# Minibinder mutations at a Phytoplasma histone-like domain

A cysteine on one of the target's helices lay in the middle of the binding site, with a tyrosine toward one end and a lysine-bearing loop toward the other. The target was the transcription factor CBF/NF-Y/archaeal histone domain-containing protein from an unclassified Candidatus Phytoplasma, and the binder was an 84-residue helical minibinder. All structures and binding effects described here came from computation rather than measurement.

Target sequence: MDDAIKSRFTYKIEVKTLEKEPRKDFMKFLVKNIYKNPISDDALNYLTQNVNDAIENDIMKCSNRTIETLVNDACINMCRNKHTQIEVQDLKEVCLSVLGFIPQ

Starting binder: HPSMNEIRRQAADILEILRNSDPDLRRKFPPVFAALQVLRDAESRDDVEAALLTLELQIPVVDSPLVTSLGKDIKANVEDYLAN

A model of the two together, with the target as the first chain:
């Protein structure tokens, strides 16, 4: 069995991602319903728009696991910053460590 | 009166108990778990104050008796530490 056949089998293993609009809905659902995180309107918009747009082209960053990590780590930053809800700052700090950059 | 080291150890123990009891609890109550993690890693009185704020706001909305009981136990020790 040559390398071309092995490559075709490897290609069938793919990371599933959501399109941008369902991914926006997933981010809202995670924060509001699953985790019930207190979050400001500005921070929710930053997550669902600025972050969501910025990860569109990187399939590894679009995974549900990465999005859950962003939300959970933002919650830790909320606590450390003595915020009563997740703020945009709490998300921006996580983005550098999890994504490698801070979406604008 | 508890020391910061005793609070750090209690937070680590609680996190381990909760992880072993139900690994999904972190997903259900992330602010309480965030406060516990801040306490486990606390290096200053300010860290402990920050965790207390979150515990005060978030323990009342928890609907898990295990999380509530352990959260209230460490909250009481945190309050005692900060009062002295």
């Amino acid at each position: 069995m040559d390398d071309a056949i092995k490559s075709r089998f490897t290609y069938k293993i793919e990371v599933k991602t959501l399109e941008k609009e369902p991914r926006k809905d997933f981010m809202k659902f995670l924060v509001k319903n699953i985790y019930k995180n207190p979050i400001s309107d500005d921070a929710l918009n930053y997550l669902t728009q600025n972050v969501n747009d910025a990860i569109e082209n990187d399939i590894m960053k679009c995974s549900n696991r990465t999005i859950e990590t962003l939300v959970n780590d933002a919650c830790i930053n909320m606590c450390r910053n003595k915020h009563t809800q997740i703020e945009v700052q709490d998300l921006k700090e996580v983005c550098l460590s999890v994504l490698g950059f801070i979406p604008q | 009166h508890p020391s910061m080291n005793e609070i750090r150890r209690q937070a680590a123990d609680i996190l381990e108990i909760l992880r072993n009891s139900d690994p999904d609890l972190r997903r259900k109550f992330p602010p309480v778990f965030a406060a516990l993690q801040v306490l486990r890693d606390a290096e200053s009185r300010d860290d402990v104050e920050a965790a207390l704020l979150t515990l005060e706001l978030q323990i009342p909305v928890v609907d898990s008796p295990l999380v509530t009981s352990l959260g209230k136990d460490i909250k009481a020790n945190v309050e005692d530490y900060l009062a002295n």

Each variant was made from the parent sequence, meaning the best design at that point. Every mutation was in the binder.

## The central helix and the Lys82 loop

The first variant changed arginine 27 to lysine, alanine 34 to valine, valine 38 to tryptophan and glutamate 49 to arginine. Arg27 had contacted target Tyr35 and Glu68, Ala34 and Val38 had covered target Cys75, Ile76, Cys79 and Arg80, and Glu49 had paired with target Lys82. Against the parent sequence, the variant likely lost heavily on binding. It could not be placed reliably, perhaps because of crowding at the central helix or repulsion from Lys82.

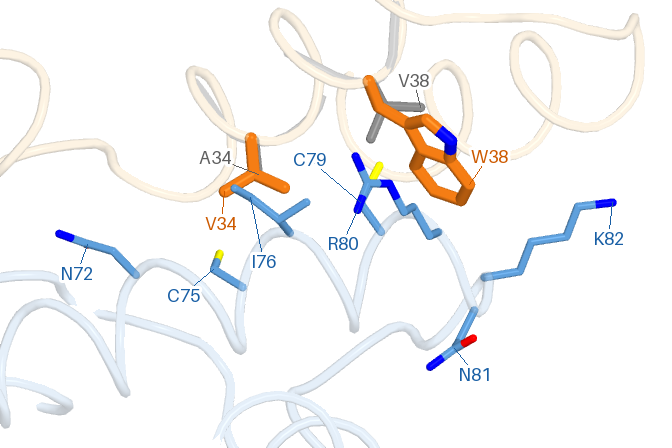
Alanine 34 to valine and valine 38 to tryptophan, overlaid on the parent pose near target Cys75, Ile76, Cys79 and Arg80, with old side chains gray, new ones orange and target residues blue. Each close-up shows one of several predicted models, with close polar atoms joined by dashes; the text follows the consensus of the predictions, so the two can differ.

Alanine 34 to histidine and leucine 57 to methionine replaced residues resting on target Cys75 and Ile76, and on target Thr84, respectively. Per the model, the pair probably impaired recognition severely. No dependable complex emerged, and a histidine ring may have been too large for the alanine's space.

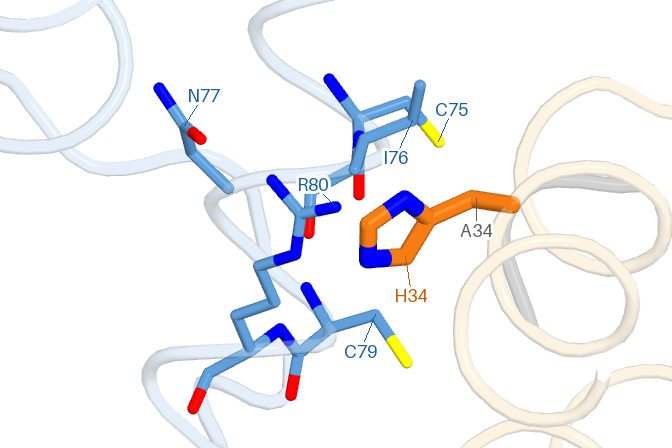
Alanine 34 to histidine, overlaid on the parent pose beside target Cys75 and Ile76.

Aspartate 46 to lysine came with alanine 51 to isoleucine. Asp46 had formed a salt bridge with target Lys82, while Ala51 had grazed target Cys79. Here the mutations sharply lowered predicted binding. The binder's placement was uncertain; facing one lysine with another and adding bulk near Cys79 were both plausible causes.

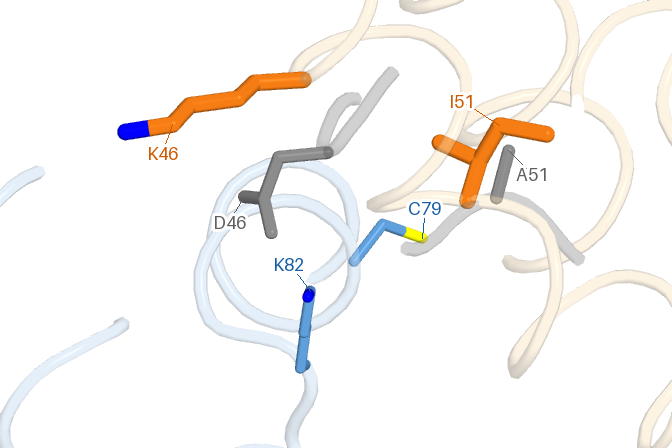
Aspartate 46 to lysine and alanine 51 to isoleucine, with target Cys79 and Lys82.

Valine 38 to phenylalanine altered a contact with target Cys79 and Arg80, and leucine 53 to isoleucine one with target Lys82. Introduced together, they gave a badly compromised computed affinity. No clear binding mode remained, possibly because the aromatic ring held the helices apart.

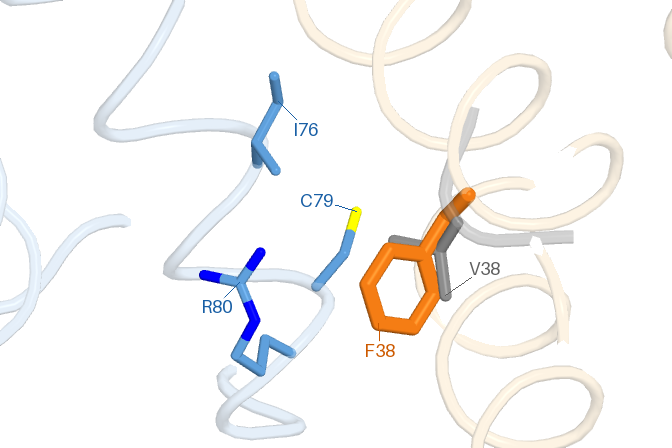
Valine 38 to phenylalanine, with target Ile76, Cys79 and Arg80.

## The Tyr35 edge and its surroundings

Two changes were made next: arginine 27 to isoleucine and serine 69 to arginine. Arg27 had lain against target Tyr35 and formed a salt bridge with target Glu68, whereas Ser69 had no regular partner. The predicted outcome for binding was essentially no change. Ile27 kept the tyrosine contact without the salt bridge, suggesting that the charge pair was dispensable, and Arg69 found no lasting contact.

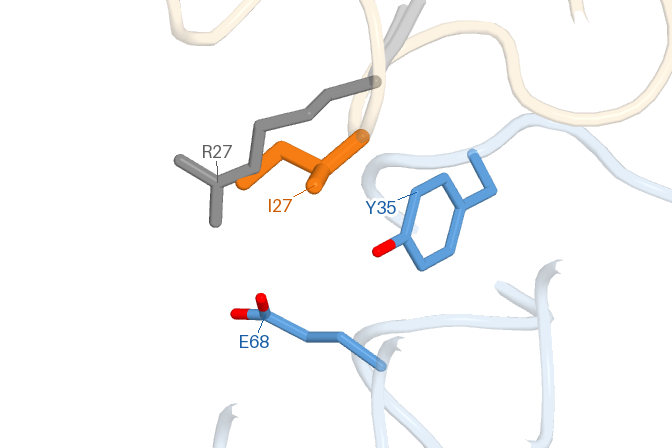
Arginine 27 to isoleucine, with target Tyr35 and Glu68.

Another variant combined alanine 35 to glycine, aspartate 46 to methionine, alanine 51 to valine and glutamine 58 to leucine. Both alanines had brushed target Cys79, Asp46 had paired with target Lys82, and Gln58 had just reached target Pro38. Against the parent sequence, this set likely lost by a wide margin. It had no trustworthy pose, and a lost charge or a glycine-loosened helix could have contributed.

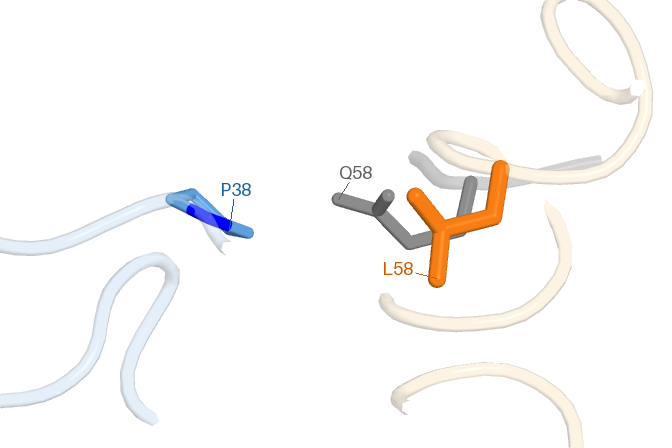
Glutamine 58 to leucine, overlaid on the parent pose near target Pro38.

Arginine 27 to isoleucine returned alongside proline 30 to glycine, aspartate 63 to glutamate and leucine 66 to lysine. Arg27 and Pro30 had both leaned on target Tyr35, while the other two lacked steady contacts. Per the model, the combination probably enhanced recognition, and it became the parent sequence. Ile27 now met target Ile34, and both Ile27 and Gly30 formed backbone-to-backbone hydrogen bonds with Tyr35. Removing proline, which lacks an amide hydrogen, may have allowed this pairing, although that mutation was not tested alone.

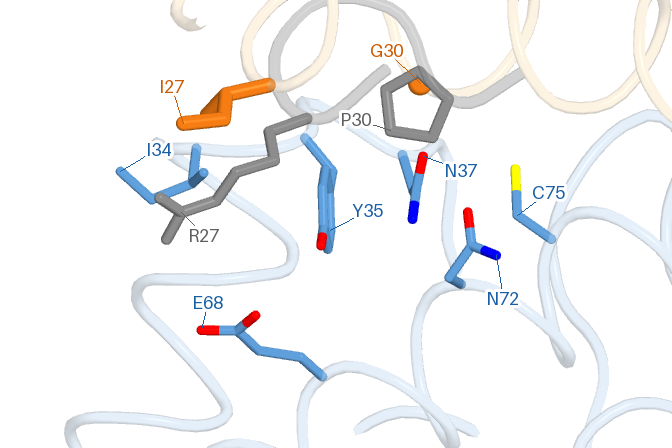
Arginine 27 to isoleucine and proline 30 to glycine, near target Ile34 and Tyr35.

Phenylalanine 33 to lysine and proline 65 to lysine changed two positions with no consistent target contact. Here the pair raised predicted binding and was carried forward. Neither lysine engaged the target steadily, so the contacts did not explain the gain.

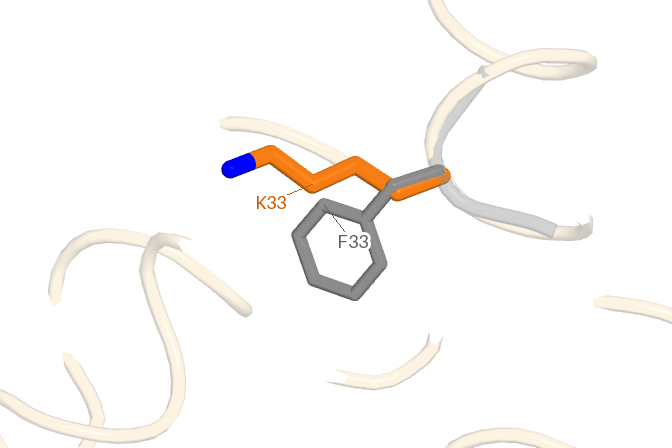
Phenylalanine 33 to lysine, with the old binder overlaid on the new pose and no target residue close enough to draw.

Glycine 30 to isoleucine was paired with alanine 35 to proline. In the parent sequence, Gly30 had only skimmed target Tyr35, Asn37 and Cys75, and binder Ala35 had grazed target Cys79. Introduced into the binder, the mutations gave an improved modelled affinity, and both were kept. Ile30 settled against target Ile34 and Tyr35, while Pro35 still hardly reached Cys79. The pose shifted: binder Pro31 moved from target Cys75 to Tyr35 and Lys36, binder Lys33 met target Asn72, and binder Gln58 left target Pro38. Fuller hydrophobic packing at this edge was a plausible reason for the gain.

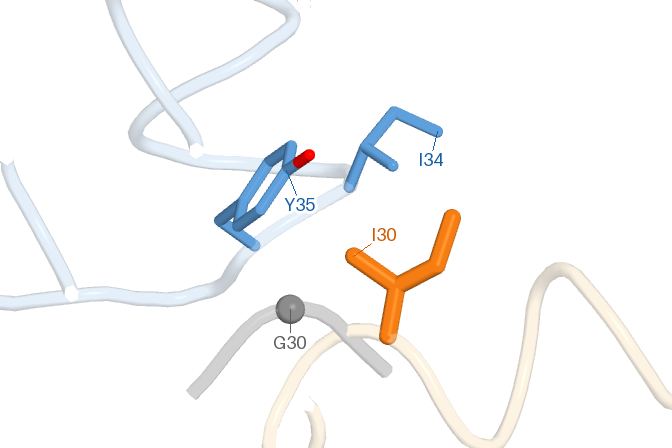
Glycine 30 to isoleucine beside target Ile34 and Tyr35, with the old binder overlaid on the new pose.

## Around Cys79 and Thr84

The next changes were valine 38 to isoleucine and alanine 51 to lysine. Val38 had sat on target Cys79 and Arg80, with Ala51 at the fringe of Cys79. The computed outcome for binding was a steep decline. No reliable arrangement was found, perhaps because one or both longer side chains crowded the cysteine.

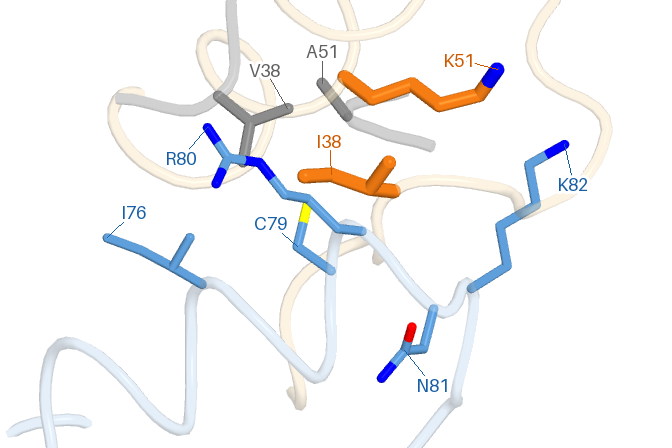
Valine 38 to isoleucine and alanine 51 to lysine, overlaid on the parent pose near target Cys79, Arg80 and Lys82.

Alanine 34 to glycine, proline 35 to glycine, leucine 57 to tryptophan and glutamate 63 to arginine came together. On the target, Ala34 had covered Cys75 and Ile76, Pro35 had brushed Cys79, Leu57 had contacted Pro38 and Thr84, and Glu63 had paired with Lys36. Against the parent sequence, the variant likely lost badly on binding. Its position was unresolved; adjacent glycines may have weakened the helix, and tryptophan may not have fitted.

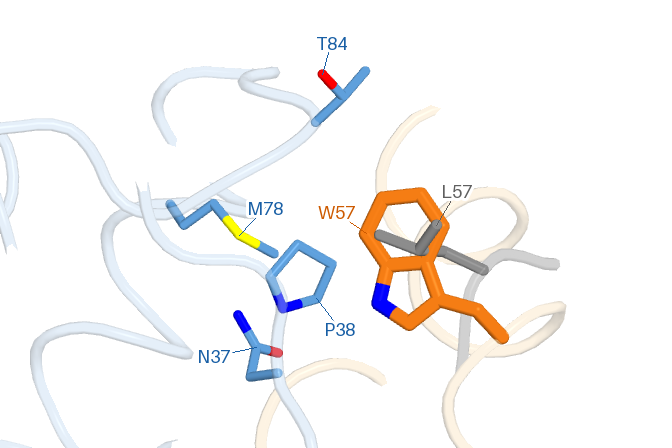
Leucine 57 to tryptophan, with target Asn37, Pro38, Met78 and Thr84.

The following variant carried leucine 18 to alanine, isoleucine 30 to glycine, threonine 54 to glutamine and leucine 57 to isoleucine. Leu18 had no stable target contact, Ile30 had covered target Ile34 and Tyr35, Thr54 had touched target Cys79, and Leu57 had spanned target Pro38 and Thr84. Per the model, recognition was probably impaired. Gln54 kept Cys79 and hydrogen-bonded to target Asn37, but Gly30 scarcely reached its partners and Ile57 retained only Thr84. The lost packing apparently outweighed the new bond.

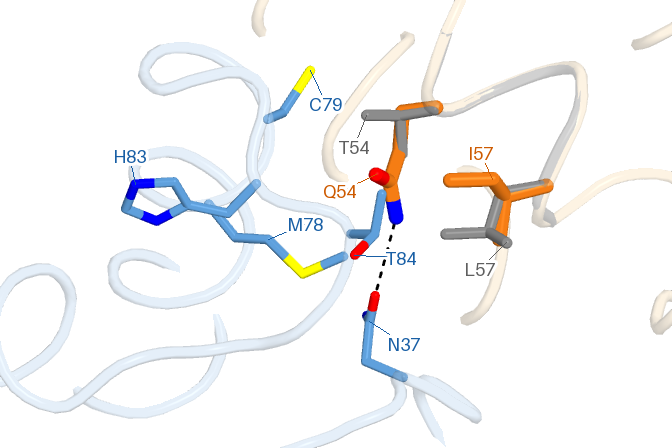
Threonine 54 to glutamine and leucine 57 to isoleucine near target Asn37, Cys79 and Thr84, with the old binder overlaid on the new pose.

Lysine 33 to arginine, aspartate 46 to histidine, alanine 50 to isoleucine and valine 61 to leucine were then combined. Lys33 had touched target Asn72, Asp46 had paired with target Lys82, Ala50 had nestled against target Arg80 and Lys82, and Val61 had met target Lys36. Here the mutations greatly lowered expected binding. No convincing complex formed, possibly because of added bulk and lost charge beside Lys82.

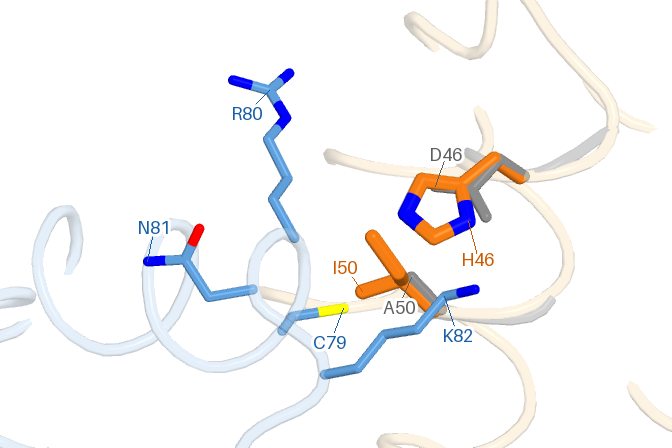
Alanine 50 to isoleucine and aspartate 46 to histidine, overlaid on the parent pose near target Arg80 and Lys82.

## The Lys36 and Lys82 loops

Alanine 50 to serine accompanied glutamine 58 to tryptophan. Ala50 had rested on target Arg80 and Lys82, and Gln58 had hydrogen-bonded to the backbone of target Tyr35 and Lys36. Introduced into the binder, the pair gave a severely compromised predicted affinity. Ser50 kept only Lys82, and Trp58 lay across target Lys36, Asn37 and Pro38 without the backbone bonds. Binder Lys33 and Gln37 lost target Asn72, and binder Val61 lost Lys36, suggesting that the large ring disturbed the wider fit.

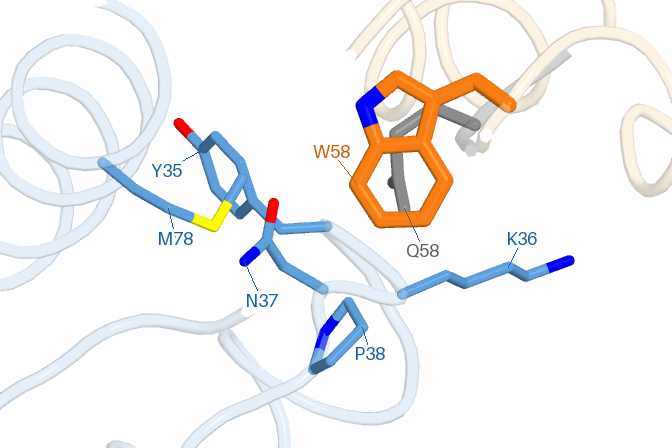
Glutamine 58 to tryptophan, with target Tyr35, Lys36, Asn37 and Pro38.

Four changes followed: isoleucine 30 to glycine, leucine 53 to lysine, glutamine 58 to lysine and glutamate 63 to aspartate. On the target, Ile30 had covered Ile34 and Tyr35, Leu53 had lain along Lys82, Gln58 had held the backbone of Tyr35 and Lys36, and Glu63 had paired with Lys36. The modelled outcome for binding was a large decline. Lys58 bonded to target Asn37 and the Lys36 backbone, but Gly30 and Lys53 made only glancing contacts and Asp63 nothing steady. Binder Pro31 lost Tyr35 and binder Leu57 lost both its partners, so widespread loss of packing was the likely cause.

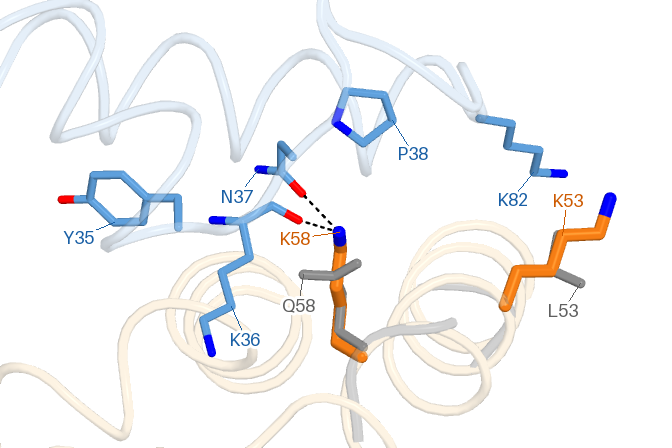
Glutamine 58 to lysine and leucine 53 to lysine near target Lys36, Asn37 and Lys82, with the old binder overlaid on the new pose.

Alanine 51 to threonine and glutamate 63 to lysine altered a faint contact with target Cys79 and a salt bridge with target Lys36, respectively. Against the parent sequence, the variant likely tied on binding, and it was not kept. Thr51 sat against Cys79, while Lys63 only grazed Lys36. Binder Leu53 gained target Thr84 and binder Gln58 gained target Asn37, but binder Asp46 lost its salt bridge and binder Leu57 left target Pro38. These gains and losses may have cancelled.

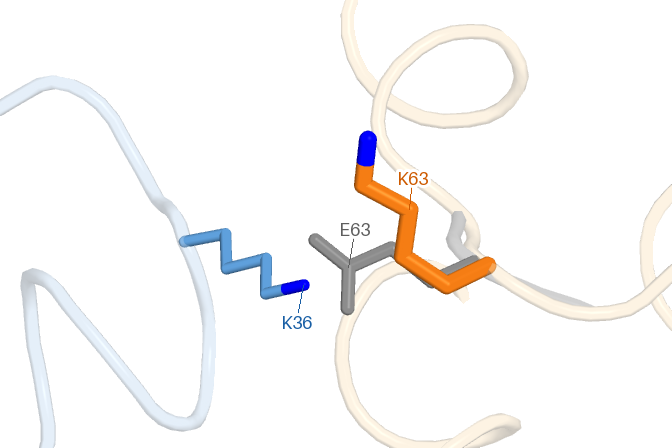
Glutamate 63 to lysine beside target Lys36, with the old binder overlaid on the new pose.

## The Ile76, Cys79 and Arg80 patch

Valine 38 to isoleucine was combined with aspartate 46 to asparagine, glutamate 49 to aspartate and glutamine 58 to alanine. Val38 had covered target Cys79 and Arg80, both acids had paired with target Lys82, and Gln58 had bonded to the target backbone. Per the model, recognition was probably much impaired. Ile38 added target Ile76 and Asp49 kept its salt bridge, but Asn46 made only a hydrogen bond to Lys82 and Ala58 lost contact. Binder Pro31 and Leu57 also left target Tyr35 and Pro38, respectively. Weaker anchoring at both ends could explain the result.

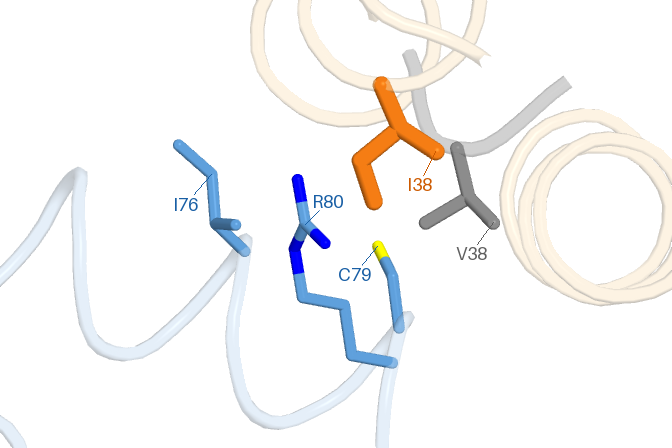
Valine 38 to isoleucine, with target Ile76, Cys79 and Arg80.

Isoleucine 30 to proline and valine 38 to threonine replaced the side chains lying on target Ile34 and Tyr35, and on target Cys79 and Arg80. Here the pair lowered predicted binding drastically. The binder could not be positioned with any certainty. Threonine resembles valine in shape, so its hydroxyl may have been costly to bury, though the proline could equally have been responsible.

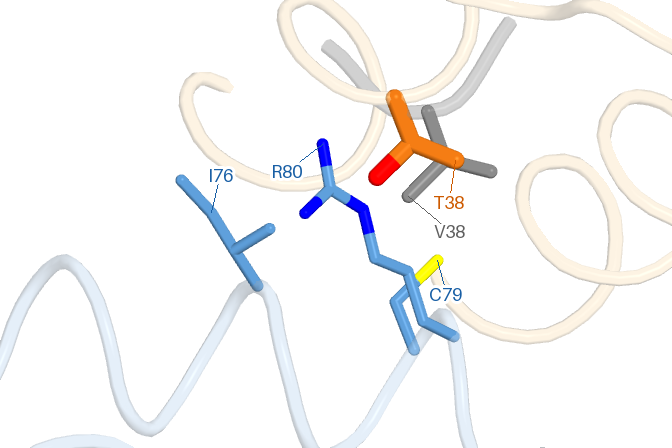
Valine 38 to threonine, with target Ile76, Cys79 and Arg80.

## The whole interface

The best design overall was the variant that introduced glycine 30 to isoleucine and alanine 35 to proline, and its predicted binding was far better than that of the start. Its accumulated mutations were Ile27, Ile30, Lys33, Pro35, Glu63, Lys65 and Lys66.

Final binder: HPSMNEIRRQAADILEILRNSDPDLRIKFIPVKAPLQVLRDAESRDDVEAALLTLELQIPVVESKKVTSLGKDIKANVEDYLAN

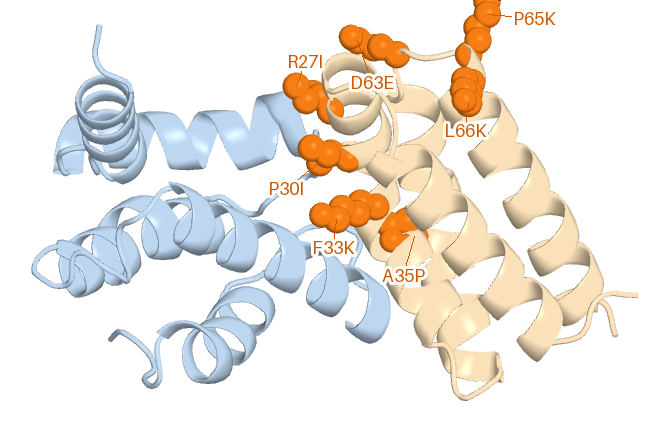
The final complex, with the target pale blue, the binder pale orange and side chains that differ from the start as orange spheres.

Because mutations always came in groups, the preferences at single positions were inferences. At the centre, the predictions favored compact binder side chains: Ala34 on target Cys75 and Ile76, Val38 and Thr54 on target Cys79, and Ala50 against target Arg80 and Lys82. Beside Lys82 they favored binder Leu53 and the acids Asp46 and Glu49, although one variant lost the Asp46 salt bridge at no net cost.

At the other end, they favored a hydrophobic binder Ile30 on target Ile34 and Tyr35, supported by binder Pro31, with binder Leu57 against target Pro38 and Thr84 and the amide of binder Gln58 bonded to the target backbone. Charge at binder positions 27 and 63 appeared less important, and position 51 tolerated threonine. In the binder, the predictions argued against extra bulk at positions 34, 38 and 50, polar replacements for Val38, positive charge facing target Lys82, and giving up Ile30 or Gln58.